A tryptophan on a short strand was the landmark of this site on the head-tail adaptor protein from Bacillota. Around it lay a helical turn, a loop rich in hydrophobic residues, and a strand bearing an aspartate and a tyrosine. The binder was a 124-residue nanobody.

Target sequence: MLEVAHLFKPSTLIFNTIIHIQNRKQTIVNGAPDIDYVDADPALDYCNWKGRGGTESIQAGSLIVYDTAELTMWYRPDISERDRVLLNDDPSKVYEIINIENVEMRNQYMILKVQRVVNA

Starting nanobody: QVQLVESGGGLVQAGGSLRLSCAASGRTDSIIDVGWFRQAPGKEREFVAAIFWEAGRTYYADSVKGRFTISRDNAKNTVYLQMNSLKPEDTAVYYCAAAWAARGEFLEEYFDYWGQGTQVTVSS

Here is the predicted structure of the unmutated complex.
Amino acid sequence: MLEVAHLFKPSTLIFNTIIHIQNRKQTIVNGAPDIDYVDADPALDYCNWKGRGGTESIQAGSLIVYDTAELTMWYRPDISERDRVLLNDDPSKVYEIINIENVEMRNQYMILKVQRVVNA
Amino acid sequence: QVQLVESGGGLVQAGGSLRLSCAASGRTDSIIDVGWFRQAPGKEREFVAAIFWEAGRTYYADSVKGRFTISRDNAKNTVYLQMNSLKPEDTAVYYCAAAWAARGEFLEEYFDYWGQGTQVTVSS
Repeated sequence: MLEVAHLFKPSTLIFNTIIHIQNRKQTIVNGAPDIDYVDADPALDYCNWKGRGGTESIQAGSLIVYDTAELTMWYRPDISERDRVLLNDDPSKVYEIINIENVEMRNQYMILKVQRVVNA
Repeated sequence: QVQLVESGGGLVQAGGSLRLSCAASGRTDSIIDVGWFRQAPGKEREFVAAIFWEAGRTYYADSVKGRFTISRDNAKNTVYLQMNSLKPEDTAVYYCAAAWAARGEFLEEYFDYWGQGTQVTVSS
């Protein structure tokens, strides 16, 4: 049996980082699309937050630096990619959810990959 | 240091209801997770329900889903367990427990503070 297969055990993690979850809504305002964010219900949750450091990308010829993290938490069905989370309920620390994994498709735990742009 | 005091236990007929209370005192600002556990005679203590103190998110054992509701009154530092549609197999001592961490399981060894327990007896 490979020890690597037992490295990730969400049941042993500490979920002490509070996040504020907001769902992305696209609406029509004066005949045009508009993007809004509304609180999820419940809006607050606890997760294990693992910062991954800066990630670099070239977009349209410009260097963009991302602050990225991986969050582990109890599964909830009301979160989607493009939703956002506020780290420690801090409105200056807004991260977009770029990927969601339902761990082993069991509806028990989920892993969120999140990022925000860090302009130097 | 946190102290937890349970109340609200008693004798009730099957199909009846009880509401348990858990009053917290002391350093309650350190609490993240509050749960109820129960222990029937001759059995191990088992998880019943939990609530994340600040976030308000709740969790239930499969055996009580739909019948029990955990809730919190922040003004009174009190957690409640509303128990409806009670069955004889719900007979147990119910313990309130609190932890400084939220975790991916509700194991009794993860809870740092415990109350003395309150007896619930459900007669057939």

All structures and effects on binding described here were computed, and none was measured. Numbering runs sequentially along each chain and follows no antibody scheme.

At the start, the nanobody's CDR2 lay against target L44, D45, Y46 and the tryptophan, W74. Its CDR3 reached target S11, the loop from I14 to N16, W74 and Y109, while I32 in CDR1 rested on target N16 and Y46. Each round applied its changes to the working design, the best one so far, and was judged against it.

In round 1, swapping in E105H gave a much weaker predicted binder. The CDR3 glutamate had rested against target S11 in the helical turn and hydrogen-bonded to it. With histidine, the complex could not be placed reliably. A rigid, largely neutral ring may have been a poor substitute for a flexible carboxylate beside the serine. The change was dropped.

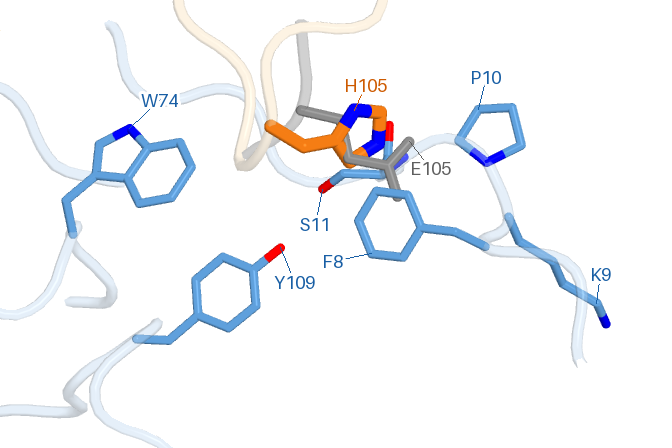
E105H near target S11, W74 and Y109, with the old side chain in gray, the new one in orange and target residues in blue. Throughout, dashed lines are the polar contacts of just the one model drawn; the description keeps to bonds found in a majority of the models.

In round 2, F52Y was predicted to make the binder tighter than the working design. The CDR2 phenylalanine had packed against target Y46 and W74, whereas the tyrosine kept only Y46, and binder A55 lost touch with target D45. The added hydroxyl found no hydrogen-bond partner on the target, so the contacts did not explain the gain. F52Y was carried forward.

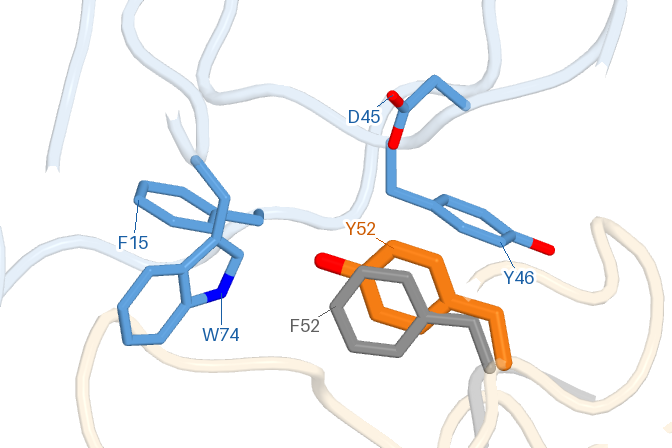
F52Y with target F15, D45, Y46 and W74.

For round 3, which combined R57Y, Y59F and F106Y, the predicted outcome was a large loss of affinity. Binder R57 in CDR2 had formed a salt bridge with target D45, hydrogen-bonded to the backbone of W74 and Y75, and packed on W74 and R76 despite the latter's like charge. Binder Y59 in CDR2 and F106 in CDR3 had both leaned on target W74. The variant had no dependable pose and was discarded. Losing the salt bridge was a plausible cause, though the changes were not separated.

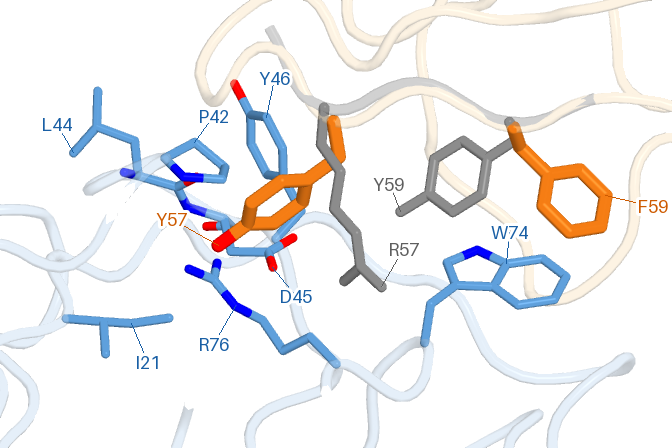
R57Y and Y59F laid onto the earlier design's pose, near target D45, Y46, W74 and R76.

Swapping in E54L in round 4 left a weaker binder in the model. The CDR2 glutamate had only grazed target I18, L44 and Y46, and leucine settled against I18. Such a hydrophobic pairing would ordinarily look favorable, so the contacts gave no reason for the loss. The working design kept E54.

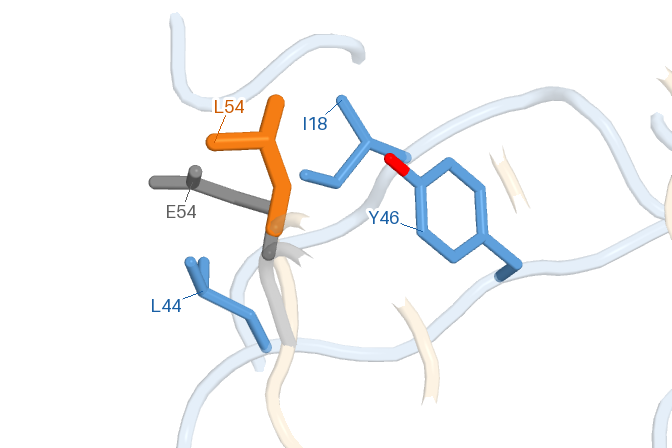
E54L beside target I18, L44 and Y46.

Round 5 brought Y59W, R103G and Y110L, which were expected to loosen binding. Binder W59 still packed on target W74. In CDR3, G103 kept the backbone hydrogen bond to W74 but lost the arginine's packing on target I14. Binder L110 gave up the tyrosine's faint touch on target S11, and binder E105 stopped packing there too. Thinner coverage of the helical turn and loop may have been the cost, and none of the changes was kept.

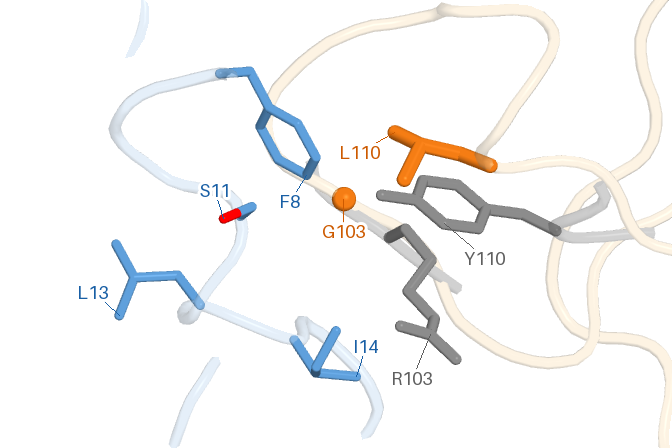
R103G and Y110L with target F8, S11, L13 and I14.

With A55L, R57Y and Y110E in round 6, predicted affinity fell steeply. The small binder A55 had fitted against target L44 and Y46, R57 had paired with target D45, and Y110 had just brushed target S11. No trustworthy pose emerged, and the set was rejected. The shared R57Y pointed to the same explanation as in round 3, although crowding by leucine at 55 was also possible.

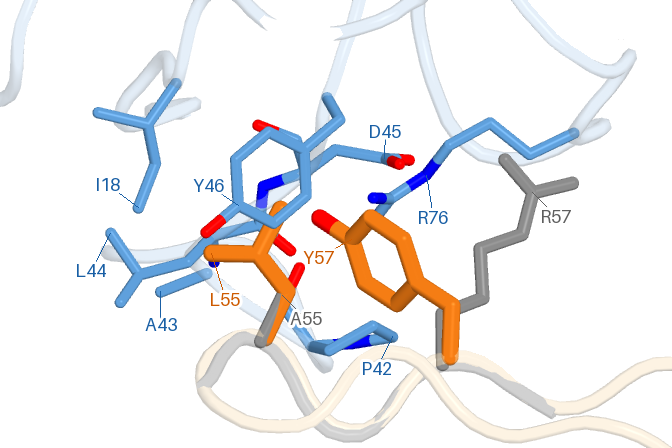
R57Y and A55L laid onto the earlier design's pose, near target L44, D45, Y46 and R76.

Swapping in Y52F, A101V and G104L in round 7 produced a far weaker predicted binder. Y52F undid the earlier gain at the position facing target Y46. In CDR3, A101 had lightly touched target I14 and N16, and G104 had hydrogen-bonded through its backbone to target Y109. The variant's placement was uncertain, and it was set aside. Glycine permits close approach and unusual backbone angles, either of which leucine might have prevented.

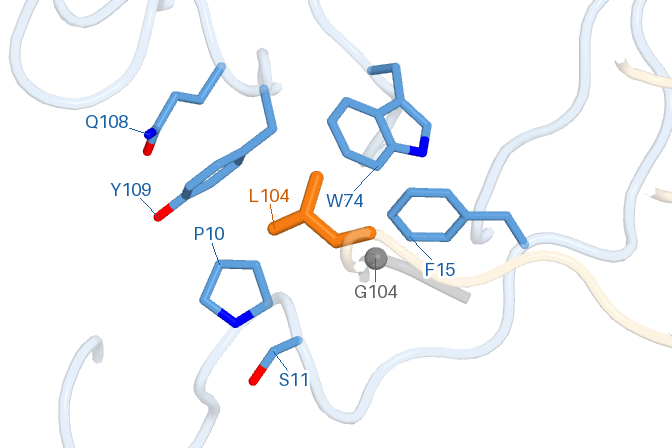
G104L among target P10, S11, F15, W74 and Y109.

In round 8, E54L, W100E and A101K together likely made the binder tighter, according to the model. Binder L54 only skimmed target L44 and Y46. In CDR3, E100 kept the backbone hydrogen bond to target N16, which evidently did not require tryptophan, and K101 packed on target I14, probably through the hydrocarbon part of its long side chain. Binder R103 traded its backbone bond to target W74 for a hydrogen bond to the backbone of T12. Since E54L alone had been unfavorable, the gain presumably depended on one or both CDR3 changes. All three entered the working design.

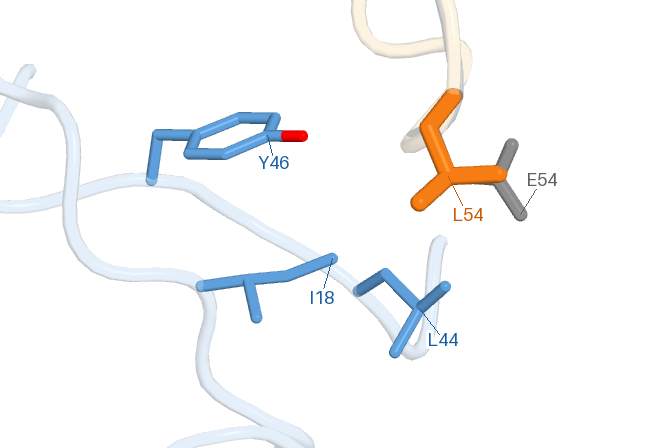
E54L with target I18, L44 and Y46.

The predicted result of round 9, with E100Q, R103Y and G104V, was a large drop in affinity. These CDR3 positions had all made hydrogen bonds: E100 to target N16, R103 to the backbone of T12, and G104 to Y109 and the backbone of S11. No reliable pose remained. A branched valine could have distorted the loop at the glycine, but the other changes may have contributed. None was retained.

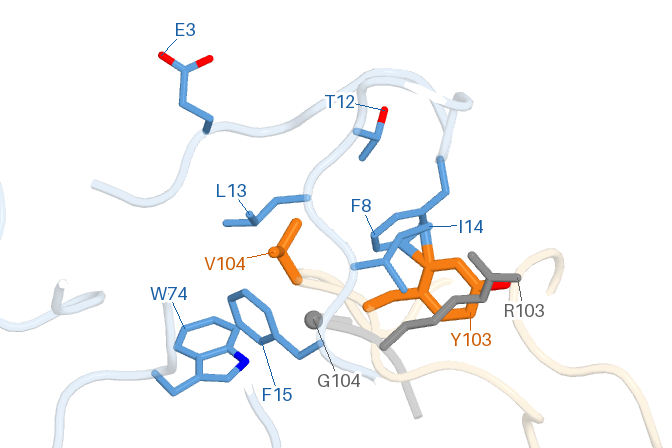
G104V and R103Y near target T12, L13, I14, F15 and W74.

Swapping in A102I in round 10 made the modelled binder much weaker. The CDR3 alanine had packed on target F15, with backbone hydrogen bonds to F15 and N16. Isoleucine kept all of this and also reached target Y46, while binder R103 lost its bond to target T12. The contacts hardly accounted for so large a loss, though the extra bulk may have strained a snug fit. Alanine stayed.

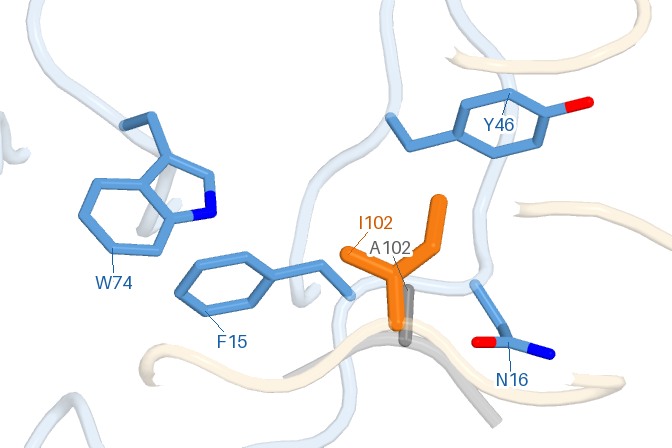
A102I with target F15, N16, Y46 and W74.

In round 11, L54I was predicted to leave the binder neither tighter nor looser. Leucine had grazed target L44 and Y46, and isoleucine did the same while also brushing I18. With such light contact, the branching of the side chain apparently mattered little. L54 remained.

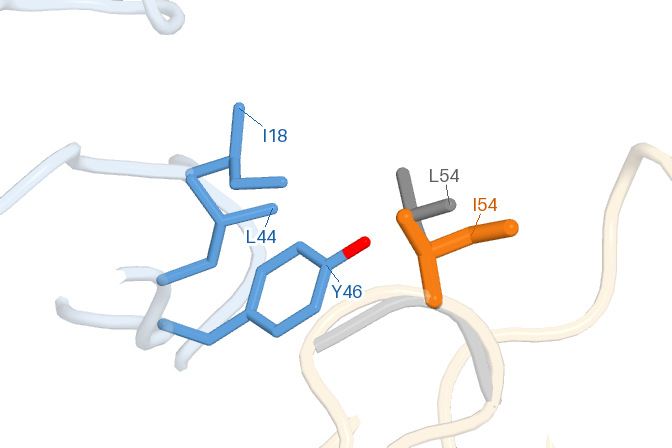
L54I beside target I18, L44 and Y46.

For E105P in round 12, the prediction was a severe loss of affinity. Proline still packed on target S11 but could not make the glutamate's hydrogen bond. Binder R103 also lost its bond to target T12, and G104 its backbone bond to S11. Proline's constrained backbone may have shifted this stretch of CDR3, and like histidine it lacked the flexible acidic side chain. The working design kept E105.

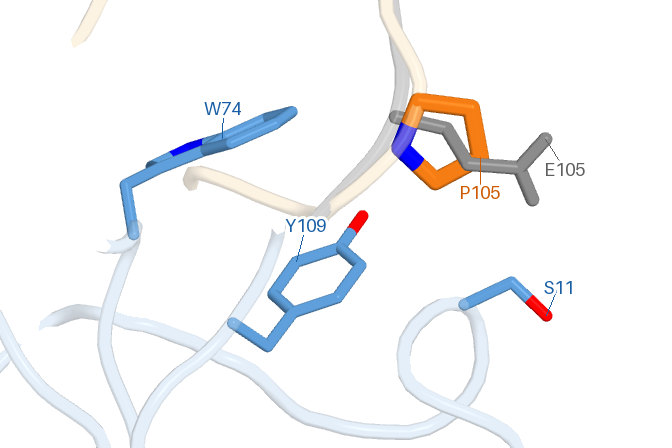
E105P with target S11, W74 and Y109.

Swapping in L54N, K101R and G104S in round 13 gave a weaker predicted binder. Binder N54 grazed the same residues as leucine, and R101 packed on target N16 as well as I14. Binder S104 kept the backbone bond to target Y109, hydrogen-bonded along the target backbone from P10 to L13, and packed on S11, F15 and Y109. Binder R103 lost its bond to target T12. The richer contacts did not explain the loss, although burying a hydroxyl in a cramped space can cost more than its bonds return. The set was dropped.

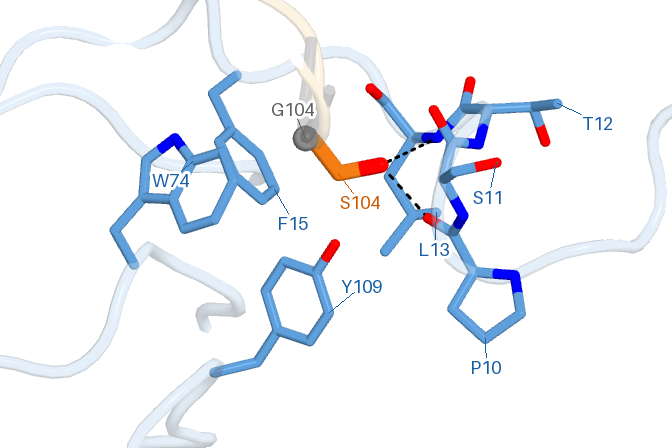
G104S among target P10, S11, T12, L13, F15 and Y109.

In round 14, D33A, R103Y and G104F were expected to make the binder far looser. Position 33 in CDR1 had no stable target contact before or after. Binder Y103 packed on target T12 and I14, and F104 on P10, S11, W74, Q108 and Y109, but both positions lost their hydrogen bonds. CDR2 contacts shifted too: L54 gained packing and a backbone bond with target Y46, A55 moved from target L44 to D45, and R57 stopped packing on target P42 and R76. The rings may have pushed the nanobody out of its seat, and the variant was discarded.

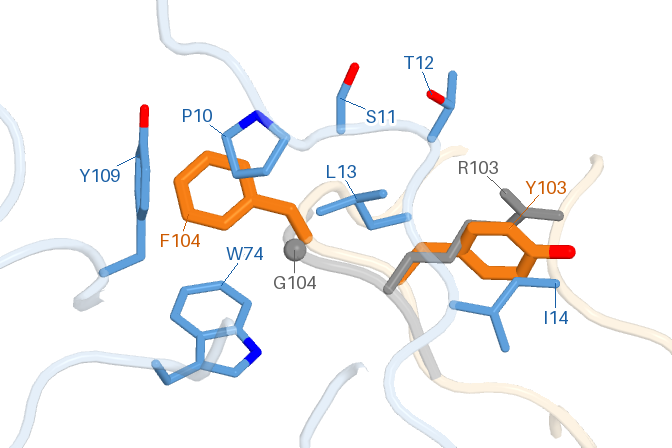
G104F and R103Y near target P10, S11, T12, I14, W74 and Y109.

Round 15 tested Y59F, and the predicted outcome was a gain of affinity. Both rings packed on target W74, so the hydroxyl was dispensable, and removing it may have made this contact cheaper to bury. Binder R103 regained its backbone bond to target W74 and lost the one to T12, while G104 lost its bond to target S11. Y59F was carried forward, and its result suggested that the other changes had caused the loss in round 3.

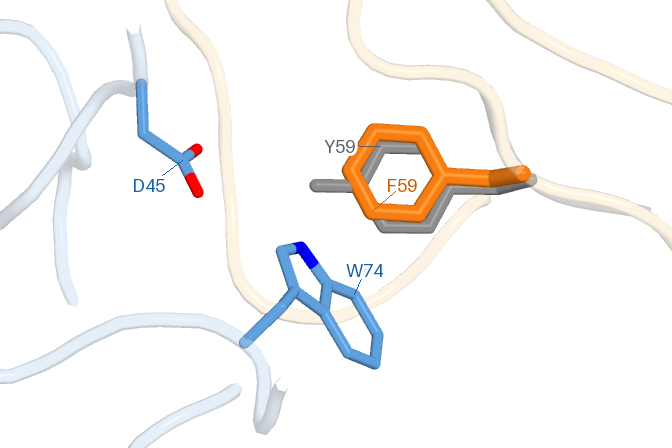
Y59F with target D45 and W74.

Swapping in R103K in round 16 left predicted binding about level with the working design. Lysine kept the backbone hydrogen bond to target W74 and lost the arginine's packing on I14. That packing thus seemed to be worth little, which also weakened the case for it as a cause in round 5. R103 stayed.

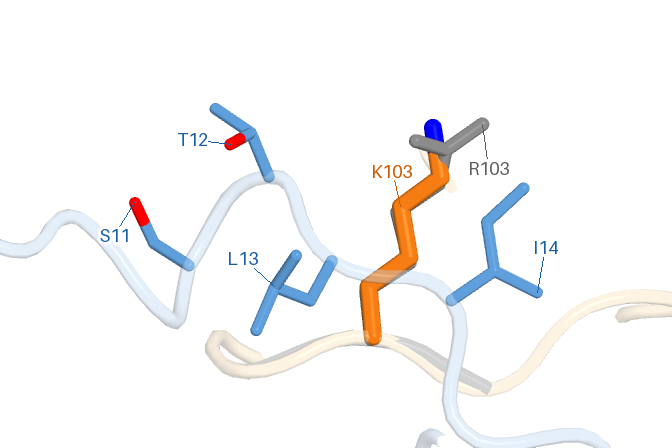
R103K near target S11, T12, L13 and I14.

In round 17, R57K, G104L and E105D were predicted to make the binder much looser. Binder R57 had held its salt bridge to target D45 and its bonds to the backbone of W74 and Y75. G104 had bonded to target Y109, and E105 had packed on target S11. The variant could not be positioned with confidence. Lysine lacks arginine's broad set of hydrogen-bond donors, leucine adds bulk and aspartate has a shorter reach, so any of them could have been responsible. None was kept.

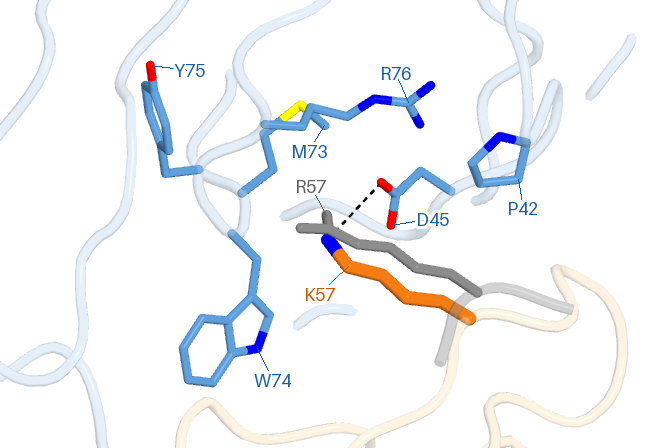
R57K with target P42, D45, W74, Y75 and R76.

The best design overall came from round 15 and carried F52Y, E54L, Y59F, W100E and A101K. Its modelled interface was confident, with L54 now resting on target I18, and it was predicted to bind far better than the starting nanobody.

Final nanobody: QVQLVESGGGLVQAGGSLRLSCAASGRTDSIIDVGWFRQAPGKEREFVAAIYWLAGRTFYADSVKGRFTISRDNAKNTVYLQMNSLKPEDTAVYYCAAAEKARGEFLEEYFDYWGQGTQVTVSS

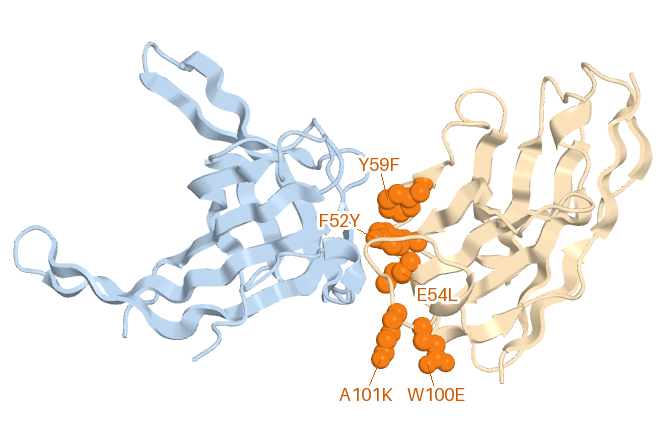
The whole final complex, with the target in pale blue, the binder in pale orange and the side chains that differ from the start as orange spheres.

Taken together, the predictions favored aromatic cover for target W74 and Y46. Binder F59 and F106 lay on W74, and Y52 joined I32 and A55 on Y46, with phenylalanine preferred at 59 and tyrosine at 52. They also favored keeping R57 to engage target D45 and the backbone of W74 and Y75, although it was only ever replaced alongside other changes.

In CDR3, the predictions favored backbone hydrogen bonds to target F15, N16, W74 and Y109, with a small alanine at binder 102, glycine at 104 and glutamate at 105 against target S11. E100 and K101 were favored as part of a set, with the lysine lying on target I14. There was latitude for leucine or isoleucine at binder 54 and for arginine or lysine at 103. The changes to avoid were added bulk at 102, histidine or proline at 105 and, on the evidence of combined changes only, any side chain at 104 or loss of the arginine at 57. Extra contacts in this close-fitting loop repeatedly came with weaker predicted binding.